# Binding the Coatomer Alpha Subunit C-Terminal Domain, Mutation by Mutation

The target is the coatomer alpha subunit C-terminal domain-containing protein from Eumetazoa.

Target sequence: MRNWQDGGGRSGLPAVNLQLSDLATRLQTCYHLTTSGKFNEAVEKLRQLLLSVPLLIVDSKQEMAEAQQLVDICREYLVGLLMEIARKDLPKVVENAKRNAEMAAYFTHCQLQPVHQILTLRTAVNLFFKLKQMKTCASFCKRLLELGPKAEVAAQIRKVLAVAEKEPNDTHELQYDEHNPFVVCSRKFKPLYRGKPQVKCPFCGASYSPDITGEICDVCQVAEVGRDATGLKICTIQSGR

Starting binder, 72 residues: MKNLSEKERERVLEMIGSDIFDLMFDVVKNGLSEEEVERKLREYAEKVKKYFDEDAEAYLTNRYEDLMQYGS

Predicted structure:
Amino acid sequence: MRNWQDGGGRSGLPAVNLQLSDLATRLQTCYHLTTSGKFNEAVEKLRQLLLSVPLLIVDSKQEMAEAQQLVDICREYLVGLLMEIARKDLPKVVENAKRNAEMAAYFTHCQLQPVHQILTLRTAVNLFFKLKQMKTCASFCKRLLELGPKAEVAAQIRKVLAVAEKEPNDTHELQYDEHNPFVVCSRKFKPLYRGKPQVKCPFCGASYSPDITGEICDVCQVAEVGRDATGLKICTIQSGR
Amino acid sequence: MKNLSEKERERVLEMIGSDIFDLMFDVVKNGLSEEEVERKLREYAEKVKKYFDEDAEAYLTNRYEDLMQYGS
């Protein structure tokens, strides 16, 4: 807290005693909630964390970059977890089998910590193996093994990979092109492939189809998609450091 | 599930996830009957029963059905 301690304090700067390390500690709690499968609780905590970032006072360009990284991490987890919650809420009927697999595949492309990447890939492997979507299943297996999972998990994945590679055929037409870079629309949970139009939340950076412009971001729940969010900018008090 | 420590909860969830994966693999590869699936779920539930206040078998069955969903 510096405004009231600094006789030269100025209006418009945050007055709370909040440090980047405090938010990093809270992020660890969010990781544990995610690992434990407490996704709704993780979403709640991640949103609180995300909304705390504009309250930071950073002293350097390095700290500014770290604060932005924290925003990006929160966004990636929130998009992924909101999508996973929505996937689990899909009616469990045959008509949703493709959609279910597609959303699980999209989750594997969220920029998560390796321990959570492994969890998303295990789910995708299971669903694609069940669907007999073997070419793509094998691709998930290879991505998973490259992350260096525990020996028991690696052995299980190698068993699936061996079966999938015997007849590596994809029989379902899914809206998933693993070789074409994309981001997920945070409301529709569909891929926005490179070169396709998209708009972003000005605060958290969540991506949307352009028809969402002007609506409230589903991720942060405070900024308008495709608009200016000047009041949510990270503040600095010691420029040039 | 009981109020476990964070580490215990993670370990229990990994044990369950591993068993559910093995069951899924057996079903897809070997075509297990519904009775065999139920028996294996009961068997796996016994391994973790002490970590649950209530019906561990129902929990594992739900996890399996979420994984296998739309299959029958």

Every structure and every binding effect described here is computed; plausible as they may be, none has been measured.

## 1. S72→N

Binder residue S72 lies in the loop at the C-terminal end and makes no lasting contact with the target. If we swap in the S72→N mutant, does the binder hold onto the target any differently from its parent, the starting design?

Not really; the predicted binding is about the same, and the parent stays. N72 only grazes target K130. One small polar residue replaces another at a spot with little contact, which probably explains the flat result.

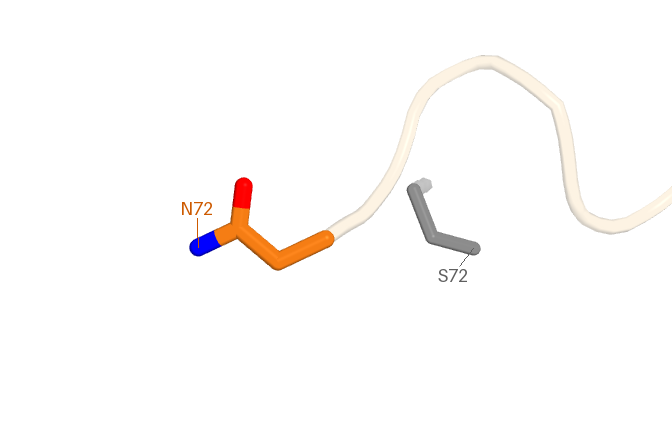
S72→N in the binder, old side chain gray and new one orange, with no target residue (blue) close enough to be drawn. Throughout, dashed lines are the polar contacts of just the one model drawn; the description keeps to bonds found in a majority of the models.

## 2. E6→S/R9→G/F25→D

All three mutations fall on binder helix 1. E6 hydrogen-bonds to target H32. The R9 side chain bonds to the backbone of S36 and lies against K38, a like charge. F25 sits among target F129, K159, V160 and V163. Is this mutant a poorer binder of the target than the parent?

Yes, a far poorer one by prediction, so the parent is kept. The model cannot place the mutant reliably, leaving no new contacts to read. A charged D25 in a largely nonpolar site is a likely problem, but the three mutations cannot be separated here.

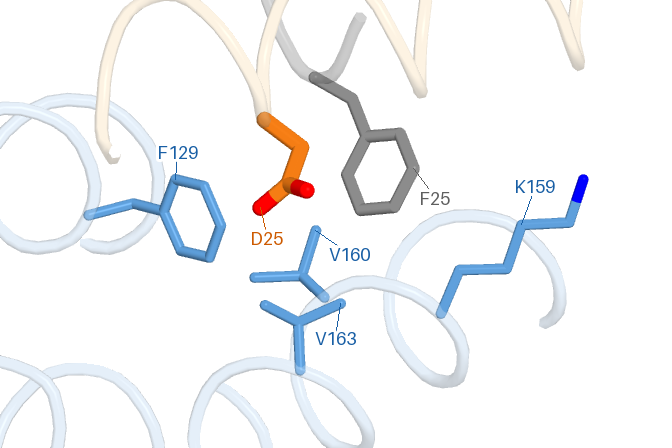
F25→D in the binder, with target residues F129, K159, V160 and V163.

## 3. S18→G

On helix 1, the S18 side chain hydrogen-bonds to target E152 and Q156, and its backbone also bonds to Q156. How does the S18→G mutant stack up against the parent on binding?

Behind it: predicted binding is worse, and the parent remains. G18 keeps only the backbone bond to Q156, and R9 elsewhere loses its bond to the S36 backbone. Glycine has no side chain with which to replace serine's hydrogen bonds, which likely contributes.

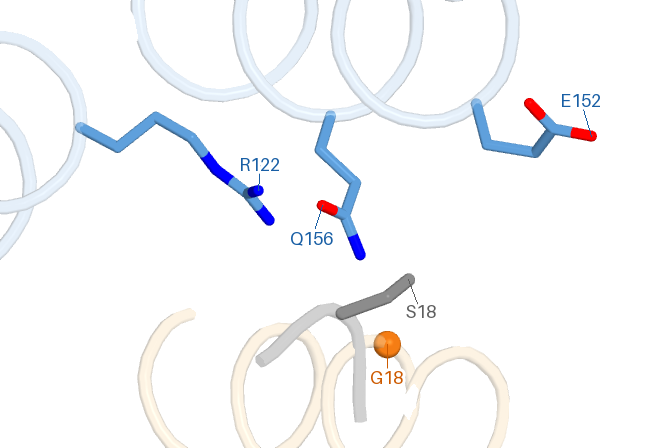
S18→G in the binder, with target residues R122, E152 and Q156.

## 4. R9→D

R9 returns, this time alone. In the parent its side chain bonds to the backbone of target S36 and rests on K38, positive beside positive. Is R9→D an upgrade over the parent for binding?

No, it's a sideways move: the prediction is about level, and the parent is unchanged. D9 hydrogen-bonds to S36 but no longer touches K38. Perhaps losing an awkward pair of like charges offsets losing that contact.

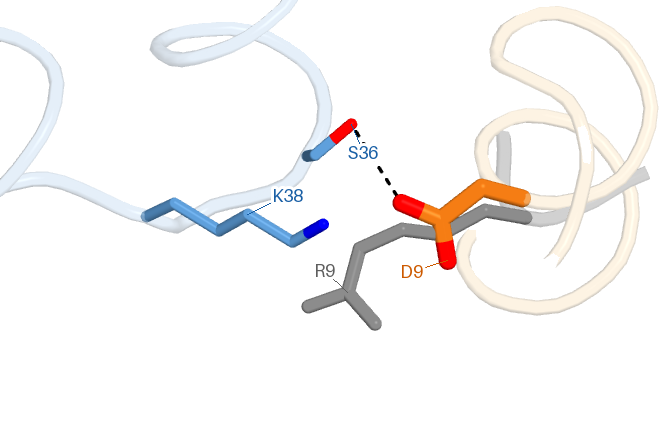
R9→D in the binder, with target residues S36 and K38.

## 5. E14→R

E14, on helix 1, forms a salt bridge with target R122. The mutation reverses its charge. Is E14→R likely to strengthen binding?

Yes, likely, and by a large margin; this mutant becomes the new parent. R14 now lies against target E152, and the whole binder settles into a shifted position. There D22 gains a salt bridge with K159, V28 reaches K132, and the Q69 backbone bonds to N100, while R9 leaves S36 and K38. A positive side chain beside acidic E152 is a plausible part of the gain.

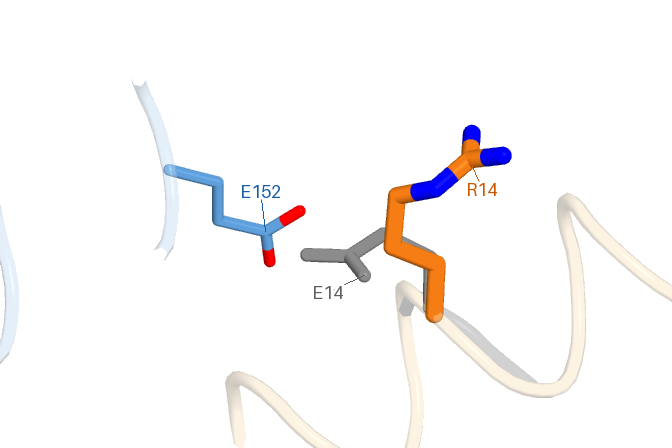
E14→R, with the old binder laid onto the new pose and target residue E152 shown.

## 6. M68→A

M68, on helix 3, rests against target K130 and bonds to it through its backbone. In a hypothetical where the parent acquires M68→A, which direction would binding move?

Downward, most likely, and far; the parent stays. A68 has no lasting target contact. The binder shifts again, losing R14's contact with E152, D22's salt bridge with K159 and Q69's backbone bond to N100. Alanine's much smaller side chain probably leaves too little surface to hold this end in place.

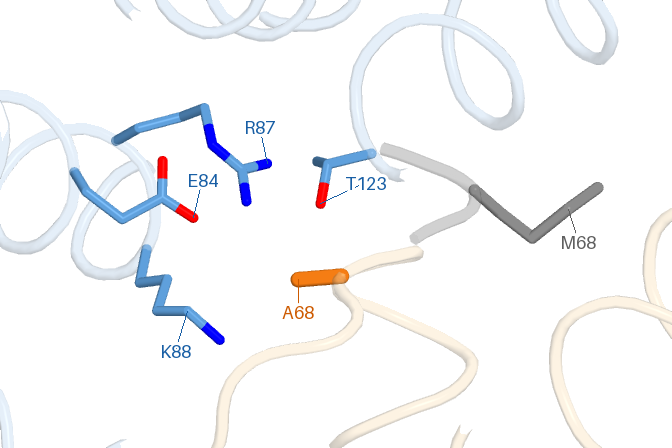
M68→A, with the old binder laid onto the new pose and target residues E84, R87, K88 and T123.

## 7. R14→W

R14 in the parent lies against target E152. If we swap in the R14→W mutant, does the binder hold onto the target any differently?

Yes, it loses hold, with predicted binding far worse, and the parent is retained. W14 touches both E152 and V153, so local contact is not what is missing. But the binder shifts, and D22–K159 and the backbone bonds from Q69 to N100 and from Y70 to R87 all disappear. Tryptophan has bulk but no positive charge to set beside E152, a likely disadvantage.

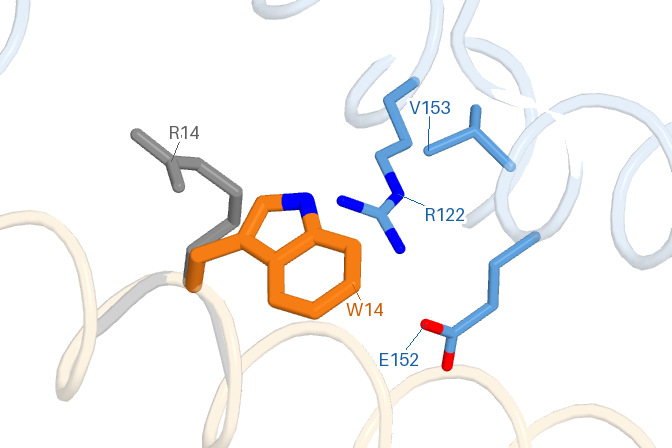
R14→W, with the old binder laid onto the new pose and target residues R122, E152 and V153.

## 8. F25→Y

F25 sits against target F129, K159, V160 and V163. Tyrosine keeps the aromatic ring and adds a hydroxyl group. Is the F25→Y mutant a poorer binder of the target than the parent?

Yes, far poorer by prediction, and the parent stands. Y25 touches the same four residues, so its own contacts do not explain the drop. The pose does shift: D22 loses K159, V28 loses K132, and R14 leaves E152 to sit near K150, a like charge. The added polar group may be unwelcome in this mostly nonpolar site.

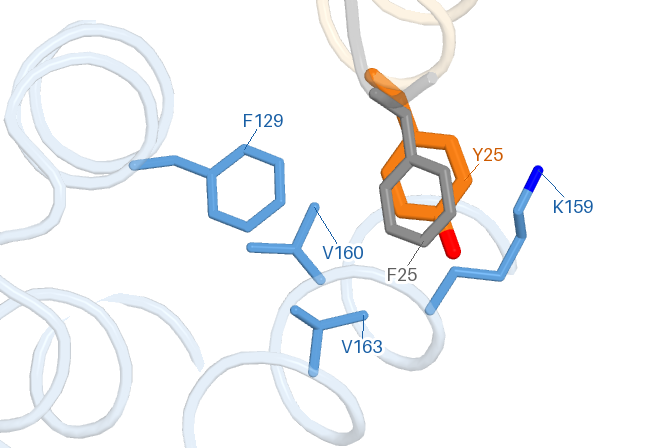
F25→Y in the binder, with target residues F129, K159, V160 and V163.

## 9. L67→F/Y70→W/S72→N

In the parent, helix 3 residue L67 touches target N126. Y70 contacts K88 and K92, hydrogen-bonds to K92, and bonds to R87 through its backbone. S72 only grazes K88 and T123. How does this triple mutant stack up against the parent on binding?

Ahead of it: predicted binding is better, and the triple mutant becomes the new parent. F67 still meets N126. W70 keeps the backbone bond to R87 and spreads over R87, K88, L90, K92 and N100. N72 hydrogen-bonds to E84, K88 and T123, and D66 gains a salt bridge with K92, though R14 loses E152. Tryptophan's larger aromatic surface plausibly helps, but the three contributions remain unseparated.

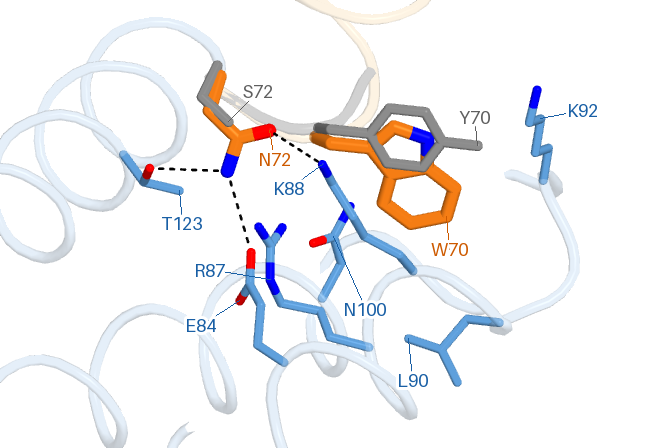
Y70→W and S72→N in the binder, with target residues E84, R87, K88, L90, K92, N100 and T123.

## 10. S18→G/M68→H/N72→I

S18 now only brushes target E152 and Q156. M68 rests on K130 and bonds to it through its backbone, while N72 holds E84, K88 and T123. Is S18→G/M68→H/N72→I an upgrade over the parent for binding?

No, it's a downgrade, a large one by prediction, and the parent is kept. G18 and I72 have no lasting target contacts, and H68 touches K88 instead of K130. The pose shifts, and D22 loses K159. Isoleucine's side chain cannot replace asparagine's hydrogen bonds, a probable cost, though blame cannot be divided among the three.

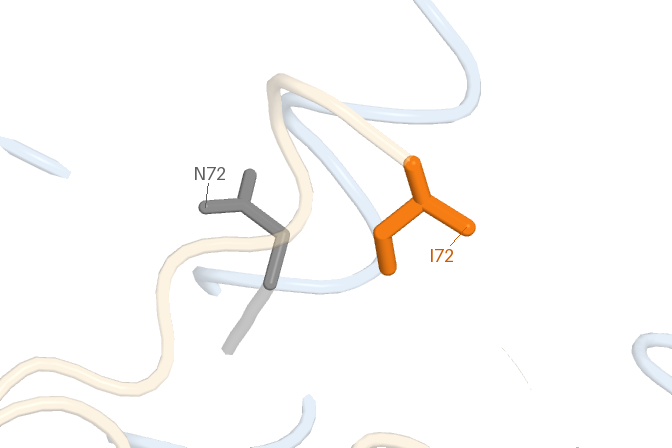
N72→I, with the old binder laid onto the new pose and no target residue close enough to be drawn.

## 11. V28→I/Q69→N/G71→N

V28, on helix 1, touches target F129 and K132. Q69, on helix 3, rests on K92 and bonds to N100 through its backbone. G71, in the end loop, makes a backbone bond to N126. Is this combination likely to strengthen binding?

No, it probably weakens it, and by a lot; the parent stays. I28 meets F129 and K130, but N69 and N71 make only slight contacts, and both backbone bonds are gone. The binder shifts, and W70 loses R87, K88 and L90. Asparagine is shorter than glutamine, which may weaken the hold at position 69, but the mutations are not isolated.

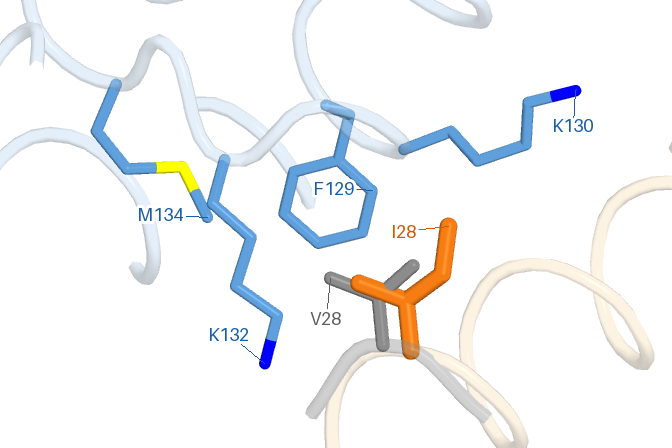
V28→I in the binder, with target residues F129, K130, K132 and M134.

## 12. V28→I/K29→E/Q69→H

V28 and Q69 change again, now alongside K29, a helix 1 residue resting on target V163. In a hypothetical where the parent acquires all three mutations, which direction would binding move?

Probably nowhere; it stays flat, and the parent is unchanged. I28 touches F129, K130 and K132, E29 still rests on V163, and H69 keeps both K92 and the backbone bond to N100. Preserved contacts fit the level prediction. They also make V28→I a less likely culprit in the previous mutant.

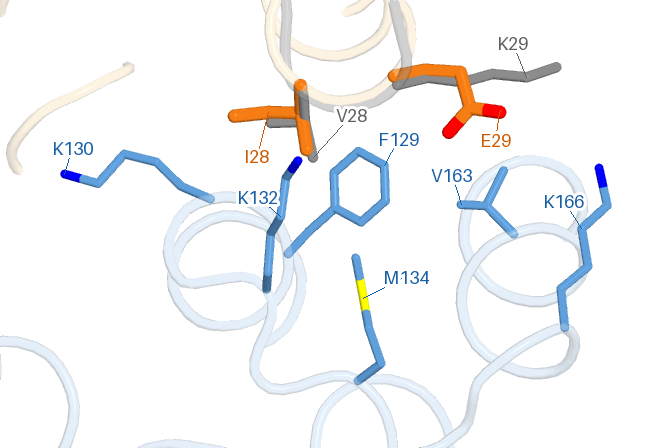
V28→I and K29→E in the binder, with target residues F129, K130, K132, M134, V163 and K166.

## 13. V28→D

Here V28, which touches target F129 and K132, changes alone. If we swap in the V28→D mutant, does the binder hold onto the target any differently?

Yes, it loses hold, with far worse predicted binding, so the parent remains. D28 touches only F129. Elsewhere K29 loses V163, and Q69 loses both K92 and its backbone bond to N100. A charged side chain is probably a poor match for the nonpolar face of F129, even with lysines nearby.

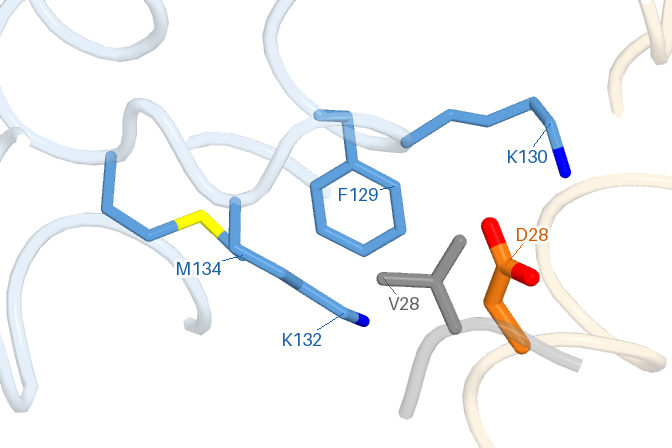
V28→D in the binder, with target residues F129, K130, K132 and M134.

## 14. W70→V

W70 covers target R87, K88, L90, K92 and N100, with a backbone bond to R87. Is the W70→V mutant a poorer binder of the target than the parent?

Yes, a far poorer binder by prediction, and the parent holds its place. V70 touches K92, V93, V94 and A97 instead. The backbone bonds from position 70 to R87 and from M68 to K130 vanish, as does the D66–K92 salt bridge. Valine is nonpolar too, but probably too small to cover what tryptophan covers.

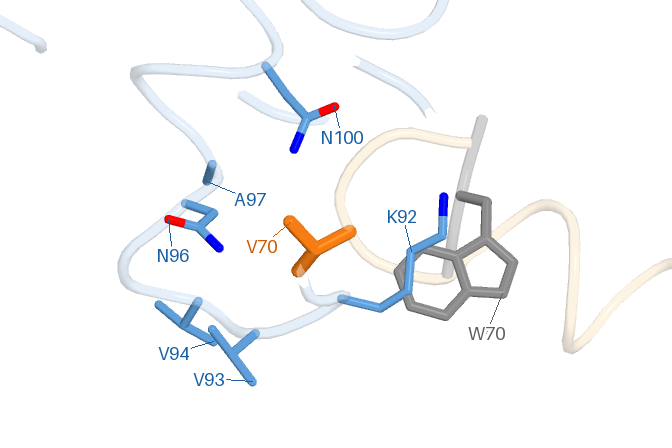
W70→V, with the old binder laid onto the new pose and target residues K92, V93, V94, N96, A97 and N100.

## 15. S18→K/V28→I/D66→E

S18 grazes target E152 and Q156, V28 touches F129 and K132, and D66, on helix 3, forms a salt bridge with K92. How does this mutant stack up against the parent on binding?

Roughly level by prediction, so the parent is not replaced. K18 grazes the same two residues, I28 meets F129, K130 and K132, and E66 keeps the salt bridge with K92. Retaining the negative charge at position 66 likely helps the mutant stay even.

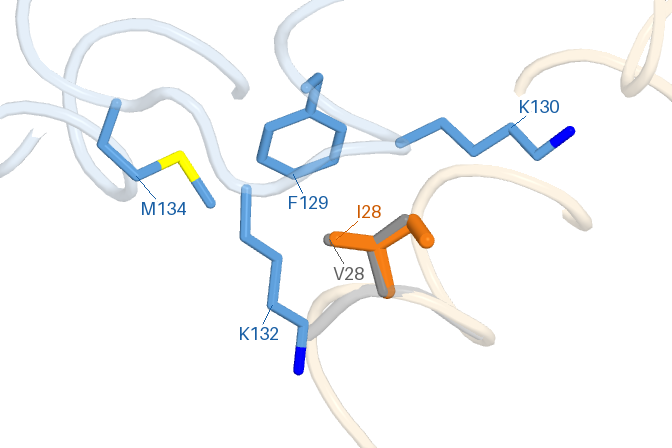
V28→I in the binder, with target residues F129, K130, K132 and M134.

## 16. F25→M

F25 touches target F129, K159, V160 and V163. Methionine is nonpolar but not aromatic. Is F25→M an upgrade over the parent for binding?

No, it's a sideways move: predicted binding is about the same, and the parent stays. M25 keeps F129, K159 and V160 but loses V163. A sizeable nonpolar side chain seems to be enough here, with or without a ring.

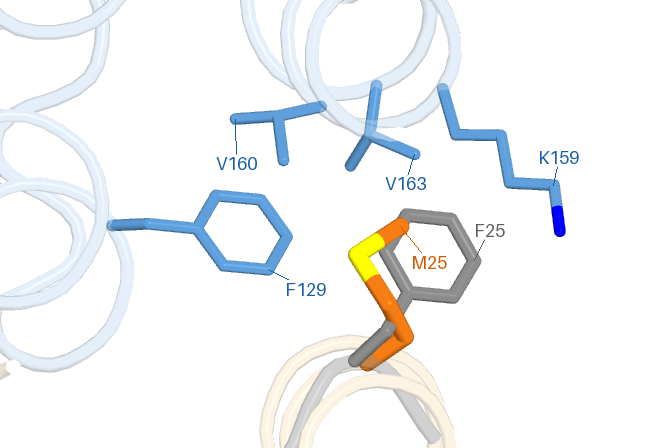
F25→M in the binder, with target residues F129, K159, V160 and V163.

## The final design

The best design is the parent that emerged from the ninth trial, carrying E14→R, L67→F, Y70→W and S72→N. Its predicted binding is far better than that of the starting design.

Final binder: MKNLSEKERERVLRMIGSDIFDLMFDVVKNGLSEEEVERKLREYAEKVKKYFDEDAEAYLTNRYEDFMQWGN

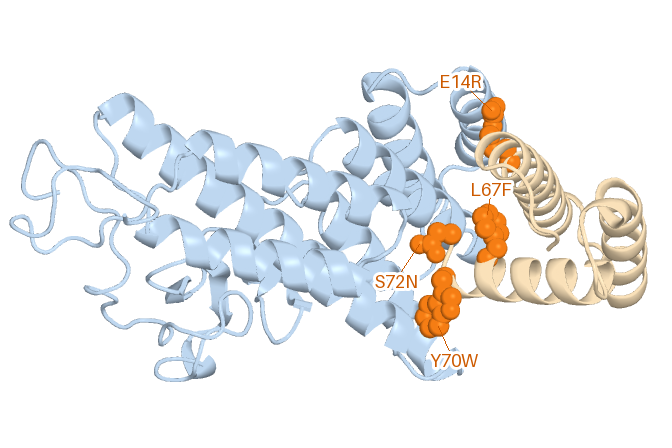
The whole final complex, target pale blue and binder pale orange, with side chains that differ from the start as orange spheres.

## What this target wants from a binder

The predictions favor a nonpolar strip on helix 1. Position 25 should be large and free of polar groups: F and M are level, while Y is far worse. Position 28 wants a nonpolar side chain against target F129: I appears in two level combinations, while D alone is far worse.

They also favor a firm anchor on helix 3. M68 matters beside target K130, since A alone costs a great deal. W70 suits the surface around R87, K88, L90 and K92, and shrinking it to V is costly. At position 69, H is tolerated in a level combination; N appears only in a failing one, so its own effect is uncertain.

Charge deserves attention. Position 14 favors R near target E152 over E or W, although the final design no longer shows that contact as steady. An acidic residue at 66 can pair with target K92. Position 9 tolerates D.

At the end loop, N72 can hydrogen-bond to E84, K88 and T123, but S72→N alone made no difference in the original pose, so its value may depend on its surroundings. At position 18, G was worse in the starting design, while K fits a level combination later.

Above all, the predictions advise against putting polar or charged groups at 25 or 28, or trimming the large side chains at 68 and 70.